A phenylalanine on one of the target's strands marks this site, with antibody loops gathered around it and a helix bearing leucines and acidic residues alongside. The target is a HicB-like antitoxin domain-containing protein from Pseudomonadota, and the binder is an antibody Fv.

Target sequence: MRFVLALHTDDGVAYGVTVPDLPGCFSAGETLDQAIENAYEAIDAHVELLMDEGESLPELRPLAIHQANPDLSGAVWVVIEVAVERYLSHRK

Starting design: VH: QITLKESGPTLVKPTQTLTLTCTFSGFSLSTENILVSWIRQPPGKALEWLASIIVIGYRLNNPSLKSRLTVTKDTSKNQVVLTMTNMDPVDTATYYCARHQQSTIDRYMEFIWGQGTLVTVSS VL: DIQMTQSPSSLSTSVGDRVTITCRASQDISELLAWYQQKPGKAPKLLIYAASRLESGVASRFSGSGSGTDFTFTISSLQPEDVATYFCQQSYDLEWTFGQGTKLEIK

In silico complex, binder last:
Amino acid sequence: MRFVLALHTDDGVAYGVTVPDLPGCFSAGETLDQAIENAYEAIDAHVELLMDEGESLPELRPLAIHQANPDLSGAVWVVIEVAVERYLSHRK
Amino acid sequence: QITLKESGPTLVKPTQTLTLTCTFSGFSLSTENILVSWIRQPPGKALEWLASIIVIGYRLNNPSLKSRLTVTKDTSKNQVVLTMTNMDPVDTATYYCARHQQSTIDRYMEFIWGQGTLVTVSS
Amino acid sequence: DIQMTQSPSSLSTSVGDRVTITCRASQDISELLAWYQQKPGKAPKLLIYAASRLESGVASRFSGSGSGTDFTFTISSLQPEDVATYFCQQSYDLEWTFGQGTKLEIK
């Protein structure tokens, strides 16, 4: 699945990350690369939690919808691909 | 052992600005996927989330109080600071800071709370 | 924001009784809800997360259920040390909102 990341920074070095399609999911890193790597792990954990109760996969909205959200103003935008196939098999 | 401690004035006059500090022990603010939140509880009433900060760069304020709230951090002092302007007697509450660490072991729900500090707003 | 409506606001019952408290969300929050216990003058203590998952070190008489908008917290057999205020918190997003609480007393 493709997830939009909204990244924010005070110093251009360390980043905080939110995942708009998973509103309670966040990560951070001491570098941009680390923040993105930690976002993979955060999304993986969040989706596992959702799928353990037999819930549907989250609805993913277009990047443009998230870019229009004033609460995410000033974000650096990144799109990542997270493999979710293992959680689909647990639903069976 | 991770601990949080709120400090600041216990009595504030109406219209004054409240400044509260959360000091952390047992971890560094520059580490990992952590979120630090300020939450208040008026006497006998529900908890109200005020604001949060994700490490560096992302701050989130309660929309109903957004114009009155500023959250900052000082990593050299291991502190998060809440500033709330134009205090009113209805803002009398116990103020807590809390830490939420996102991890696969603890899921999304591990909260470590400070002991709280009562702030009274009175003439 | 996501409104959390909790009932009852207070409950008085006897040691050994079953206690049931409910929480309703203003929108679908999946199973992303937590239950807390708070004693006077103390910070909240997490009991249940993800609607039904017991926090480590919490007694097994506490349980939770629900998904979507309707959630239930249960104490199977009330003990004297369970006198406290109980409340829910949605963990669906980072703009956390809390139920108004249920004050639990012993007759």
């Amino acid at each position: 699945m493709r997830f939009v990341l909204a990244l924010h920074t005070d110093d251009g070095v360390a980043y905080g990350v939110t995942v708009p399609d998973l509103p309670g999911c966040f990560s951070a890193g001491e570098t941009l690369d680390q923040a993105i790597e930690n976002a993979y792990e955060a999304i993986d954990a969040h989706v596992e939690l959702l799928m353990d109760e037999g819930e549907s996969l989250p609805e993913l909205r277009p990047l443009a919808i998230h870019q229009a959200n004033p609460d995410l103003s000033g974000a650096v935008w990144v799109v990542i691909e997270v493999a979710v196939e293992r959680y689909l098999s647990h639903r069976k | 052992q991770i601990t949080l401690k709120e400090s600041g004035p216990t009595l504030v006059k109406p219209t004054q600005t409240l400044t509260l500090t959360c000091t952390f022990s047992g971890f560094s603010l520059s580490t990992e996927n952590i979120l630090v939140s300020w939450i208040r509880q008026p006497p006998g009433k529900a908890l109200e989330w005020l604001a949060s900060i994700i490490v560096i760069g992302y701050r989130l304020n309660n929309p109903s109080l957004k114009s009155r709230l500023t959250v900052t951090k000082d990593t050299s002092k291991n502190q998060v600071v809440l500033t709330m302007t134009n205090m009113d007697p209805v803002d009398t509450a116990t103020y807590y800071c809390a830490r939420h660490q996102q991890s696969t072991i603890d899921r999304y729900m591990e909260f470590i709370w400070g002991q709280g500090t009562l702030v009274t707003v009175s003439s | 924001d996501i409104q959390m409506t909790q009932s009852p606001s207070s409950l008085s019952t006897s040691v050994g009784d079953r206690v049931t408290i409910t929480c309703r969300a203003s929108q679908d929050i999946s199973e992303l809800l937590a239950w807390y216990q708070q004693k006077p003058g103390k910070a909240p203590k997490l009991l249940i997360y993800a609607a039904s998952r017991l926090e480590s070190g919490v007694a097994s008489r506490f349980s939770g259920s629900g998904s979507g908008t309707d959630f239930t917290f249960t104490i199977s057999s009330l003990q004297p040390e369970d006198v406290a205020t109980y409340f829910c918190q949605q963990s669906y997003d980072l703009e956390w909102t809390f139920g108004q609480g249920t004050k639990l007393e012993i007759k």

Numbering is sequential along each chain. Binder residues carry VH or VL, and target residues, like that phenylalanine, F26, have no prefix. The structures and binding changes are computed, and none is confirmed by measurement.

The first candidate combines VH Y108R and VL Y92K. The VH tyrosine, in CDR-H3, lies against H46 and L49, while the VL tyrosine, in CDR-L3, rests on P23 and shares a backbone hydrogen bond with G24. According to the structural model, the pair decreases binding. No reliable pose emerges, so the loss of aromatic packing is only a plausible cause.

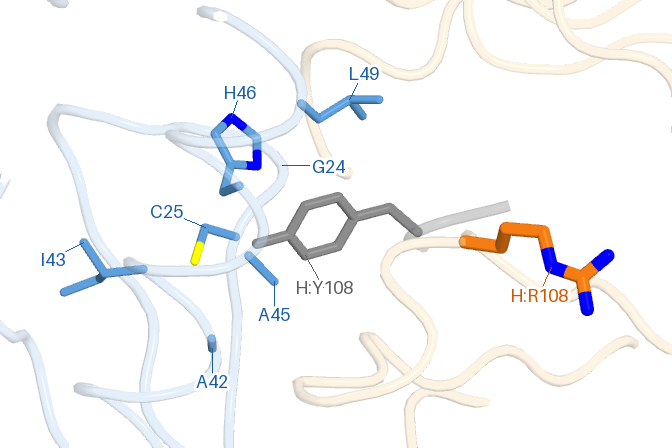
VH Y108R laid onto the earlier pose near H46 and L49, with the old side chain gray, the new one orange and target residues blue. Here and below, any dashes link polar atoms that lie close in one sampled model; the discussion ignores those that don't recur across predictions.

VH I54M and VH Y58T both fall in CDR-H2, where the isoleucine touches F26 and the tyrosine covers H8 and T18. Following these mutations, the Fv is predicted to bind more weakly. Its placement is uncertain, though a flexible methionine and a short threonine may fit the strands less well.

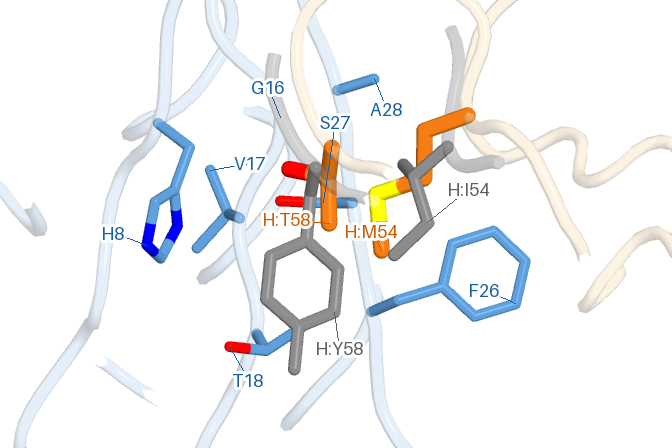
VH I54M and VH Y58T beside H8, T18 and F26.

Next come VL E31Y and VL Y92H. The CDR-L1 glutamate lies against L50 and E53, close to the like charge of E55, and the tyrosine holds P23 and G24. This candidate is expected to bind far less strongly than the best design so far, and there is no dependable pose to explain why.

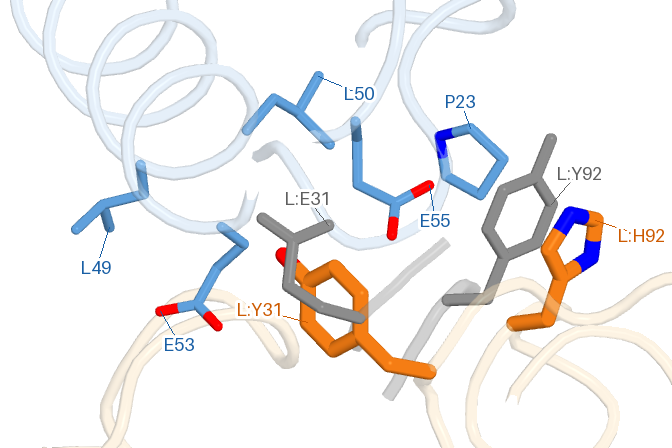
VL E31Y and VL Y92H with P23, L50, E53 and E55.

VL E31Y, again replacing the glutamate on L50 and E53, is now paired with VH I34V, at a CDR-H1 residue that only grazes F26. With both in place, modelled binding is much looser. The pose is again unresolved. Two large losses sharing VL E31Y suggest that the ring is too bulky here, though it is never tested alone.

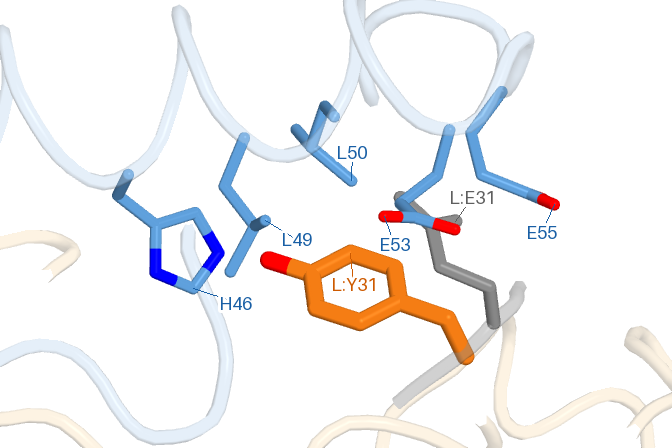
VL E31Y near L50, E53 and E55.

VH I56P replaces a CDR-H2 isoleucine resting on A14, and VH I105R replaces one in CDR-H3 with no consistent contact. The predicted interaction benefits, and both mutations are carried forward. The proline just brushes D10, and the arginine A45, E48 and Y87. Elsewhere, VH V55 settles onto Y15 and G16, and VL S52 hydrogen-bonds to E53. Proline may set the loop's shape while arginine complements the acidic helix, but their contributions cannot be separated.

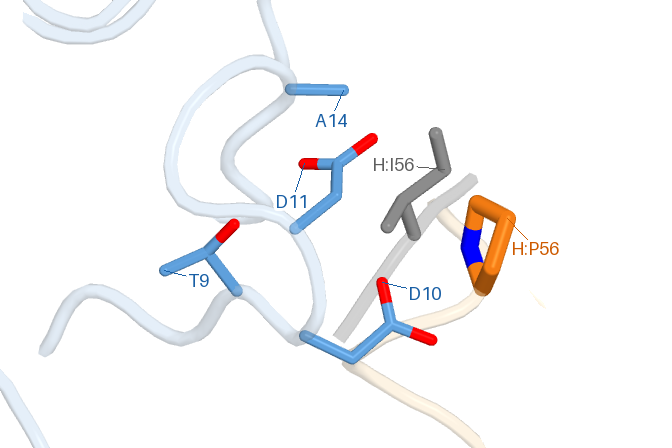
VH I56P near D10 and A14.

On that background, VH Y58Q removes the ring over H8 and T18, and VH H100Q changes a CDR-H3 neighbor of F26. In the model, binding increases, making this the best design so far. VH Q58 lies against H8 and G16 and hydrogen-bonds to H8 and the V17 backbone, while VH Q100 stays on F26. VH R105 also gains a salt bridge to E48. These polar gains may outweigh the loss of VH Q102's contact with A42 and VL S52's bond to E53.

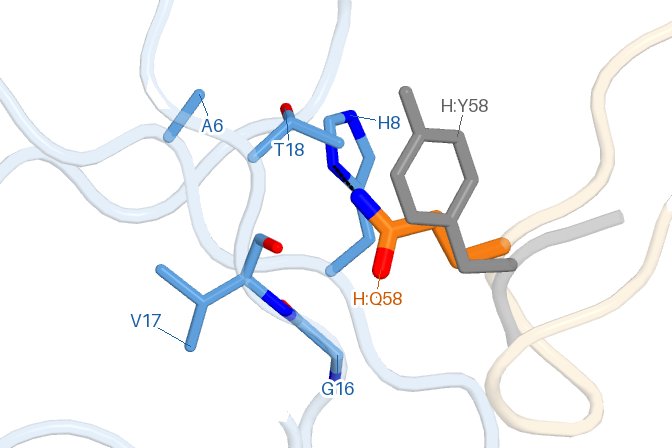
VH Y58Q beside H8, G16 and V17.

VH I54H and VH S103Y alter the isoleucine on F26 and a CDR-H3 serine that skims E41, A42 and A45. After these mutations, computed binding is much weaker. The histidine touches G16, V17, F26 and S27 and bonds to the S27 backbone, but the tyrosine finds no lasting partner. VH V55 leaves Y15 and G16, and VH N33 loses a hydrogen bond to N38. Burying a polar ring beside F26 may cost more than its contacts return.

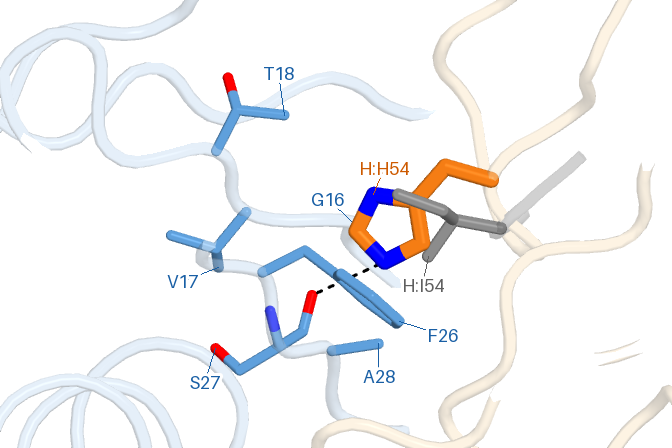
VH I54H with G16, V17, F26 and S27.

VH N33Q lengthens the CDR-H1 asparagine bonded to N38, and VH Q100W enlarges the glutamine against F26. The candidate is predicted to bind less strongly than the best design so far. VH Q33 touches A28 and N38 without the hydrogen bond, and the tryptophan remains on F26. VH V55 loses Y15 and G16 as VH P56 meets A14 and Y15, so the extra bulk may be displacing CDR-H2.

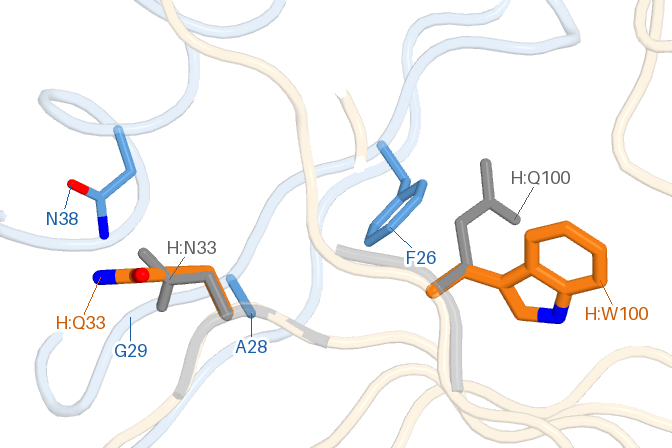
VH N33Q and VH Q100W near F26, A28 and N38.

VH T104S trims a CDR-H3 threonine lying on E41, while VL L94P replaces the CDR-L3 leucine against G24 and F26. Once they are introduced, the Fv is expected to bind far more loosely. The complex cannot be placed with confidence, but proline could both remove nonpolar contact and distort the loop.

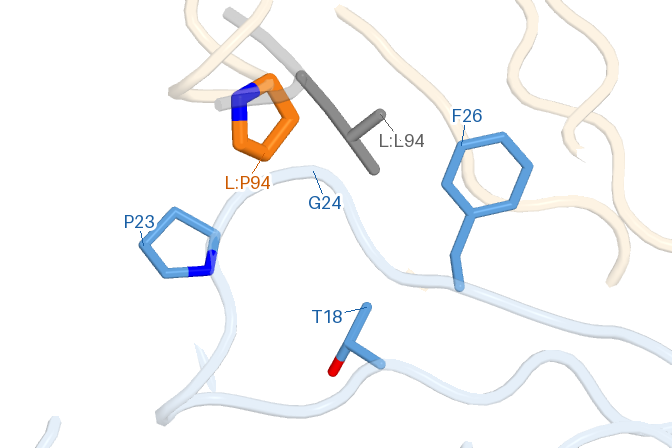
VL L94P beside P23, G24 and F26.

VL Y92R and VL D93L change adjacent residues that both touch P23, the tyrosine also bonding to G24 through its backbone. The modelled interaction suffers badly. The pose shifts, the arginine keeps P23 but loses the backbone bond, and the leucine has no stable contact. The original pair probably helps seat CDR-L3 on this target loop.

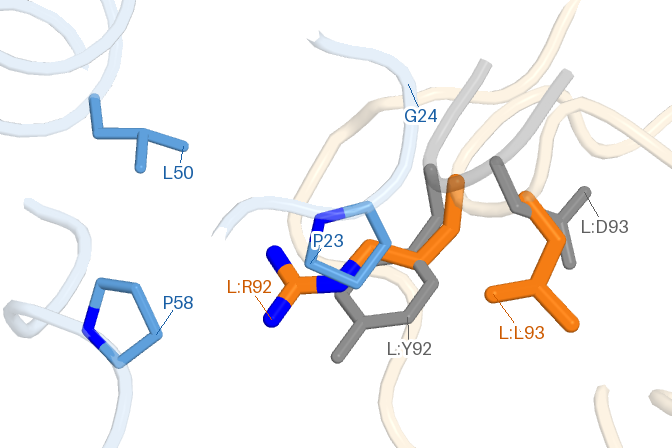
VL Y92R and VL D93L near P23 and G24.

VH N33Y and VH Q58L replace two amides, the first hydrogen-bonded to N38 and the second to H8 and the V17 backbone. According to the model, they decrease binding sharply. The tyrosine lies on A28 and G29 and the leucine on H8, but those hydrogen bonds disappear, as does the one from VH Q102 to the N38 backbone. The new contacts apparently do not compensate.

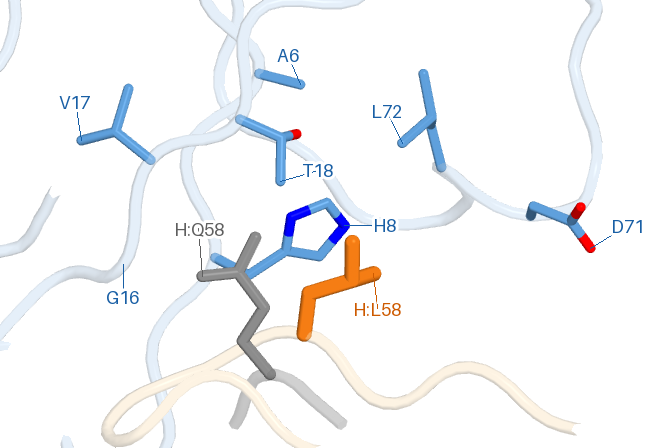
VH Q58L with H8, G16 and V17.

VH I34F enlarges the isoleucine at the edge of F26, and VL A50D puts a charge in place of the CDR-L2 alanine on L49. Following this pair, predicted binding is weaker. The phenylalanine still only grazes F26. The aspartate stays on L49, but VL R53 loses L49 and VL E31 loses L50. A carboxylate is probably a poor match for a leucine surrounded by acidic residues.

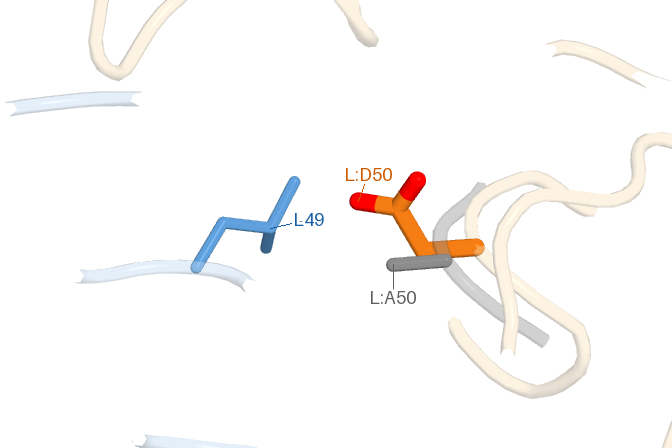
VL A50D beside L49.

VH S30N changes a CDR-H1 serine that brushes E30. With it, VH Q102K replaces a CDR-H3 glutamine that lies on F26 and S27 and bonds to the N38 backbone. This candidate is computed to bind far less strongly than the best design so far. The asparagine remains peripheral, while the lysine touches S27 and A42 and forms a salt bridge with E41. That seems a poor exchange for its former hold on F26 and N38.

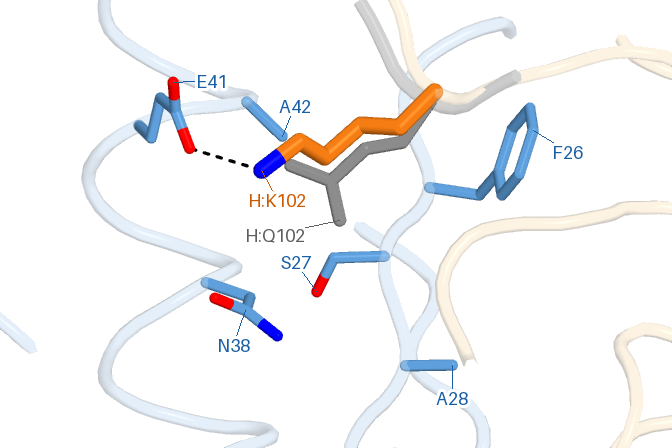
VH Q102K with F26, S27, N38 and E41.

VH Q58Y restores tyrosine in place of the glutamine bonded to H8 and V17, and VL E31I replaces the glutamate on L50 and E53. With these mutations, the Fv is predicted to bind more tightly, and both are kept. The tyrosine returns to H8 and T18, the isoleucine fits against L50, E53 and E55, and VH M109 gains L49, although the bond from VH N33 to N38 is lost. Relieving repulsion from E55 without an aromatic ring's bulk is a likely reason, though neither mutation is isolated.

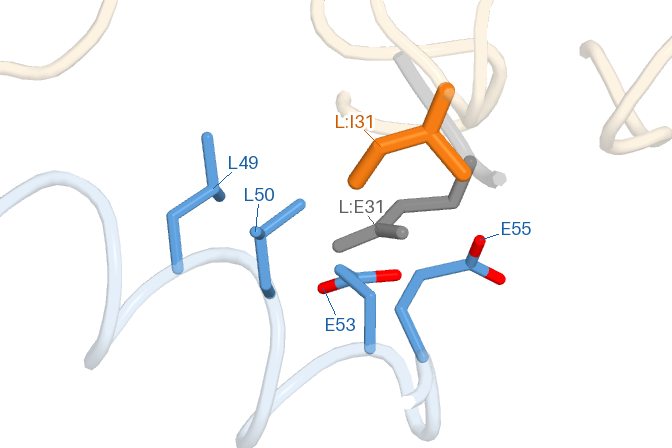
VL E31I beside L50, E53 and E55.

VH S103Y and VL L94N replace the serine skimming E41, A42, A45 and H46, and the leucine on G24 and F26. The predicted interaction suffers. The tyrosine only brushes A45, H46 and L49, and the asparagine barely reaches T18, G24 and F26. VH Y108 also loses its contact with A45 and its hydrogen bond to E48. Thinner packing on F26 and a disturbed CDR-H3 could each contribute.

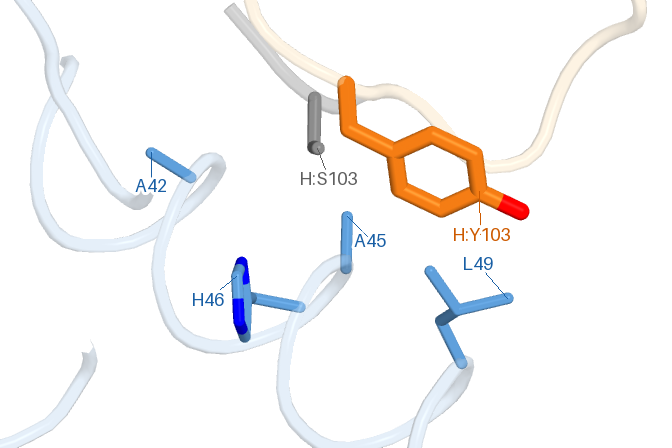
VH S103Y near A45, H46 and L49.

The best design overall carries VH I56P, VH H100Q, VH I105R and VL E31I. It is predicted to bind far better than the start, and its interface is modelled with confidence.

Final design: VH: QITLKESGPTLVKPTQTLTLTCTFSGFSLSTENILVSWIRQPPGKALEWLASIIVPGYRLNNPSLKSRLTVTKDTSKNQVVLTMTNMDPVDTATYYCARQQQSTRDRYMEFIWGQGTLVTVSS VL: DIQMTQSPSSLSTSVGDRVTITCRASQDISILLAWYQQKPGKAPKLLIYAASRLESGVASRFSGSGSGTDFTFTISSLQPEDVATYFCQQSYDLEWTFGQGTKLEIK

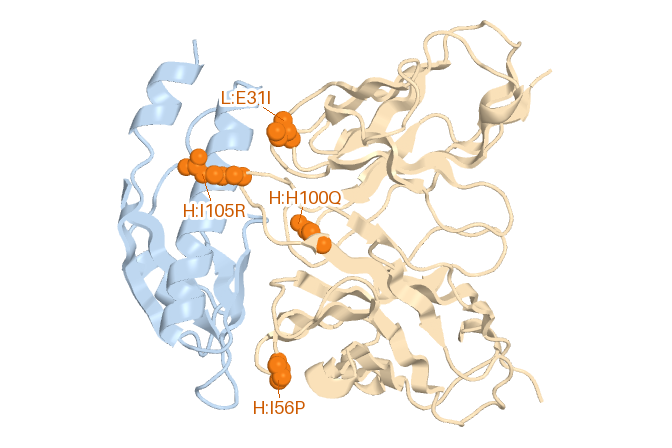
The whole final complex, with the target pale blue, the binder pale orange and side chains that differ from the start as orange spheres.

Because the mutations come in pairs, preferences at single positions remain inferences. The predictions favor enclosing F26 with aliphatic side chains at VH L35, VH I54 and VL L94, together with VH Q100 and VH Q102, the latter also hydrogen-bonding to S27 and the N38 backbone. Along the strands, they favor VH V55 on Y15 and G16 with VH P56 beside it, and either tyrosine or glutamine at VH 58 against H8. On the P23 and G24 loop, they favor keeping VL Y92.

The helix appears to want nonpolar contact on its leucines, from VH Y108, VH M109, VL A50 and VL I31. Its acidic residues suit basic partners, with VH R105 finally pairing with D44, despite nearby R86, and VL R53 with E53. The predictions argue against acidic side chains facing this helix, tyrosine at VL 31 or VH 103, and giving up the packing around F26 for an extra hydrogen bond or salt bridge.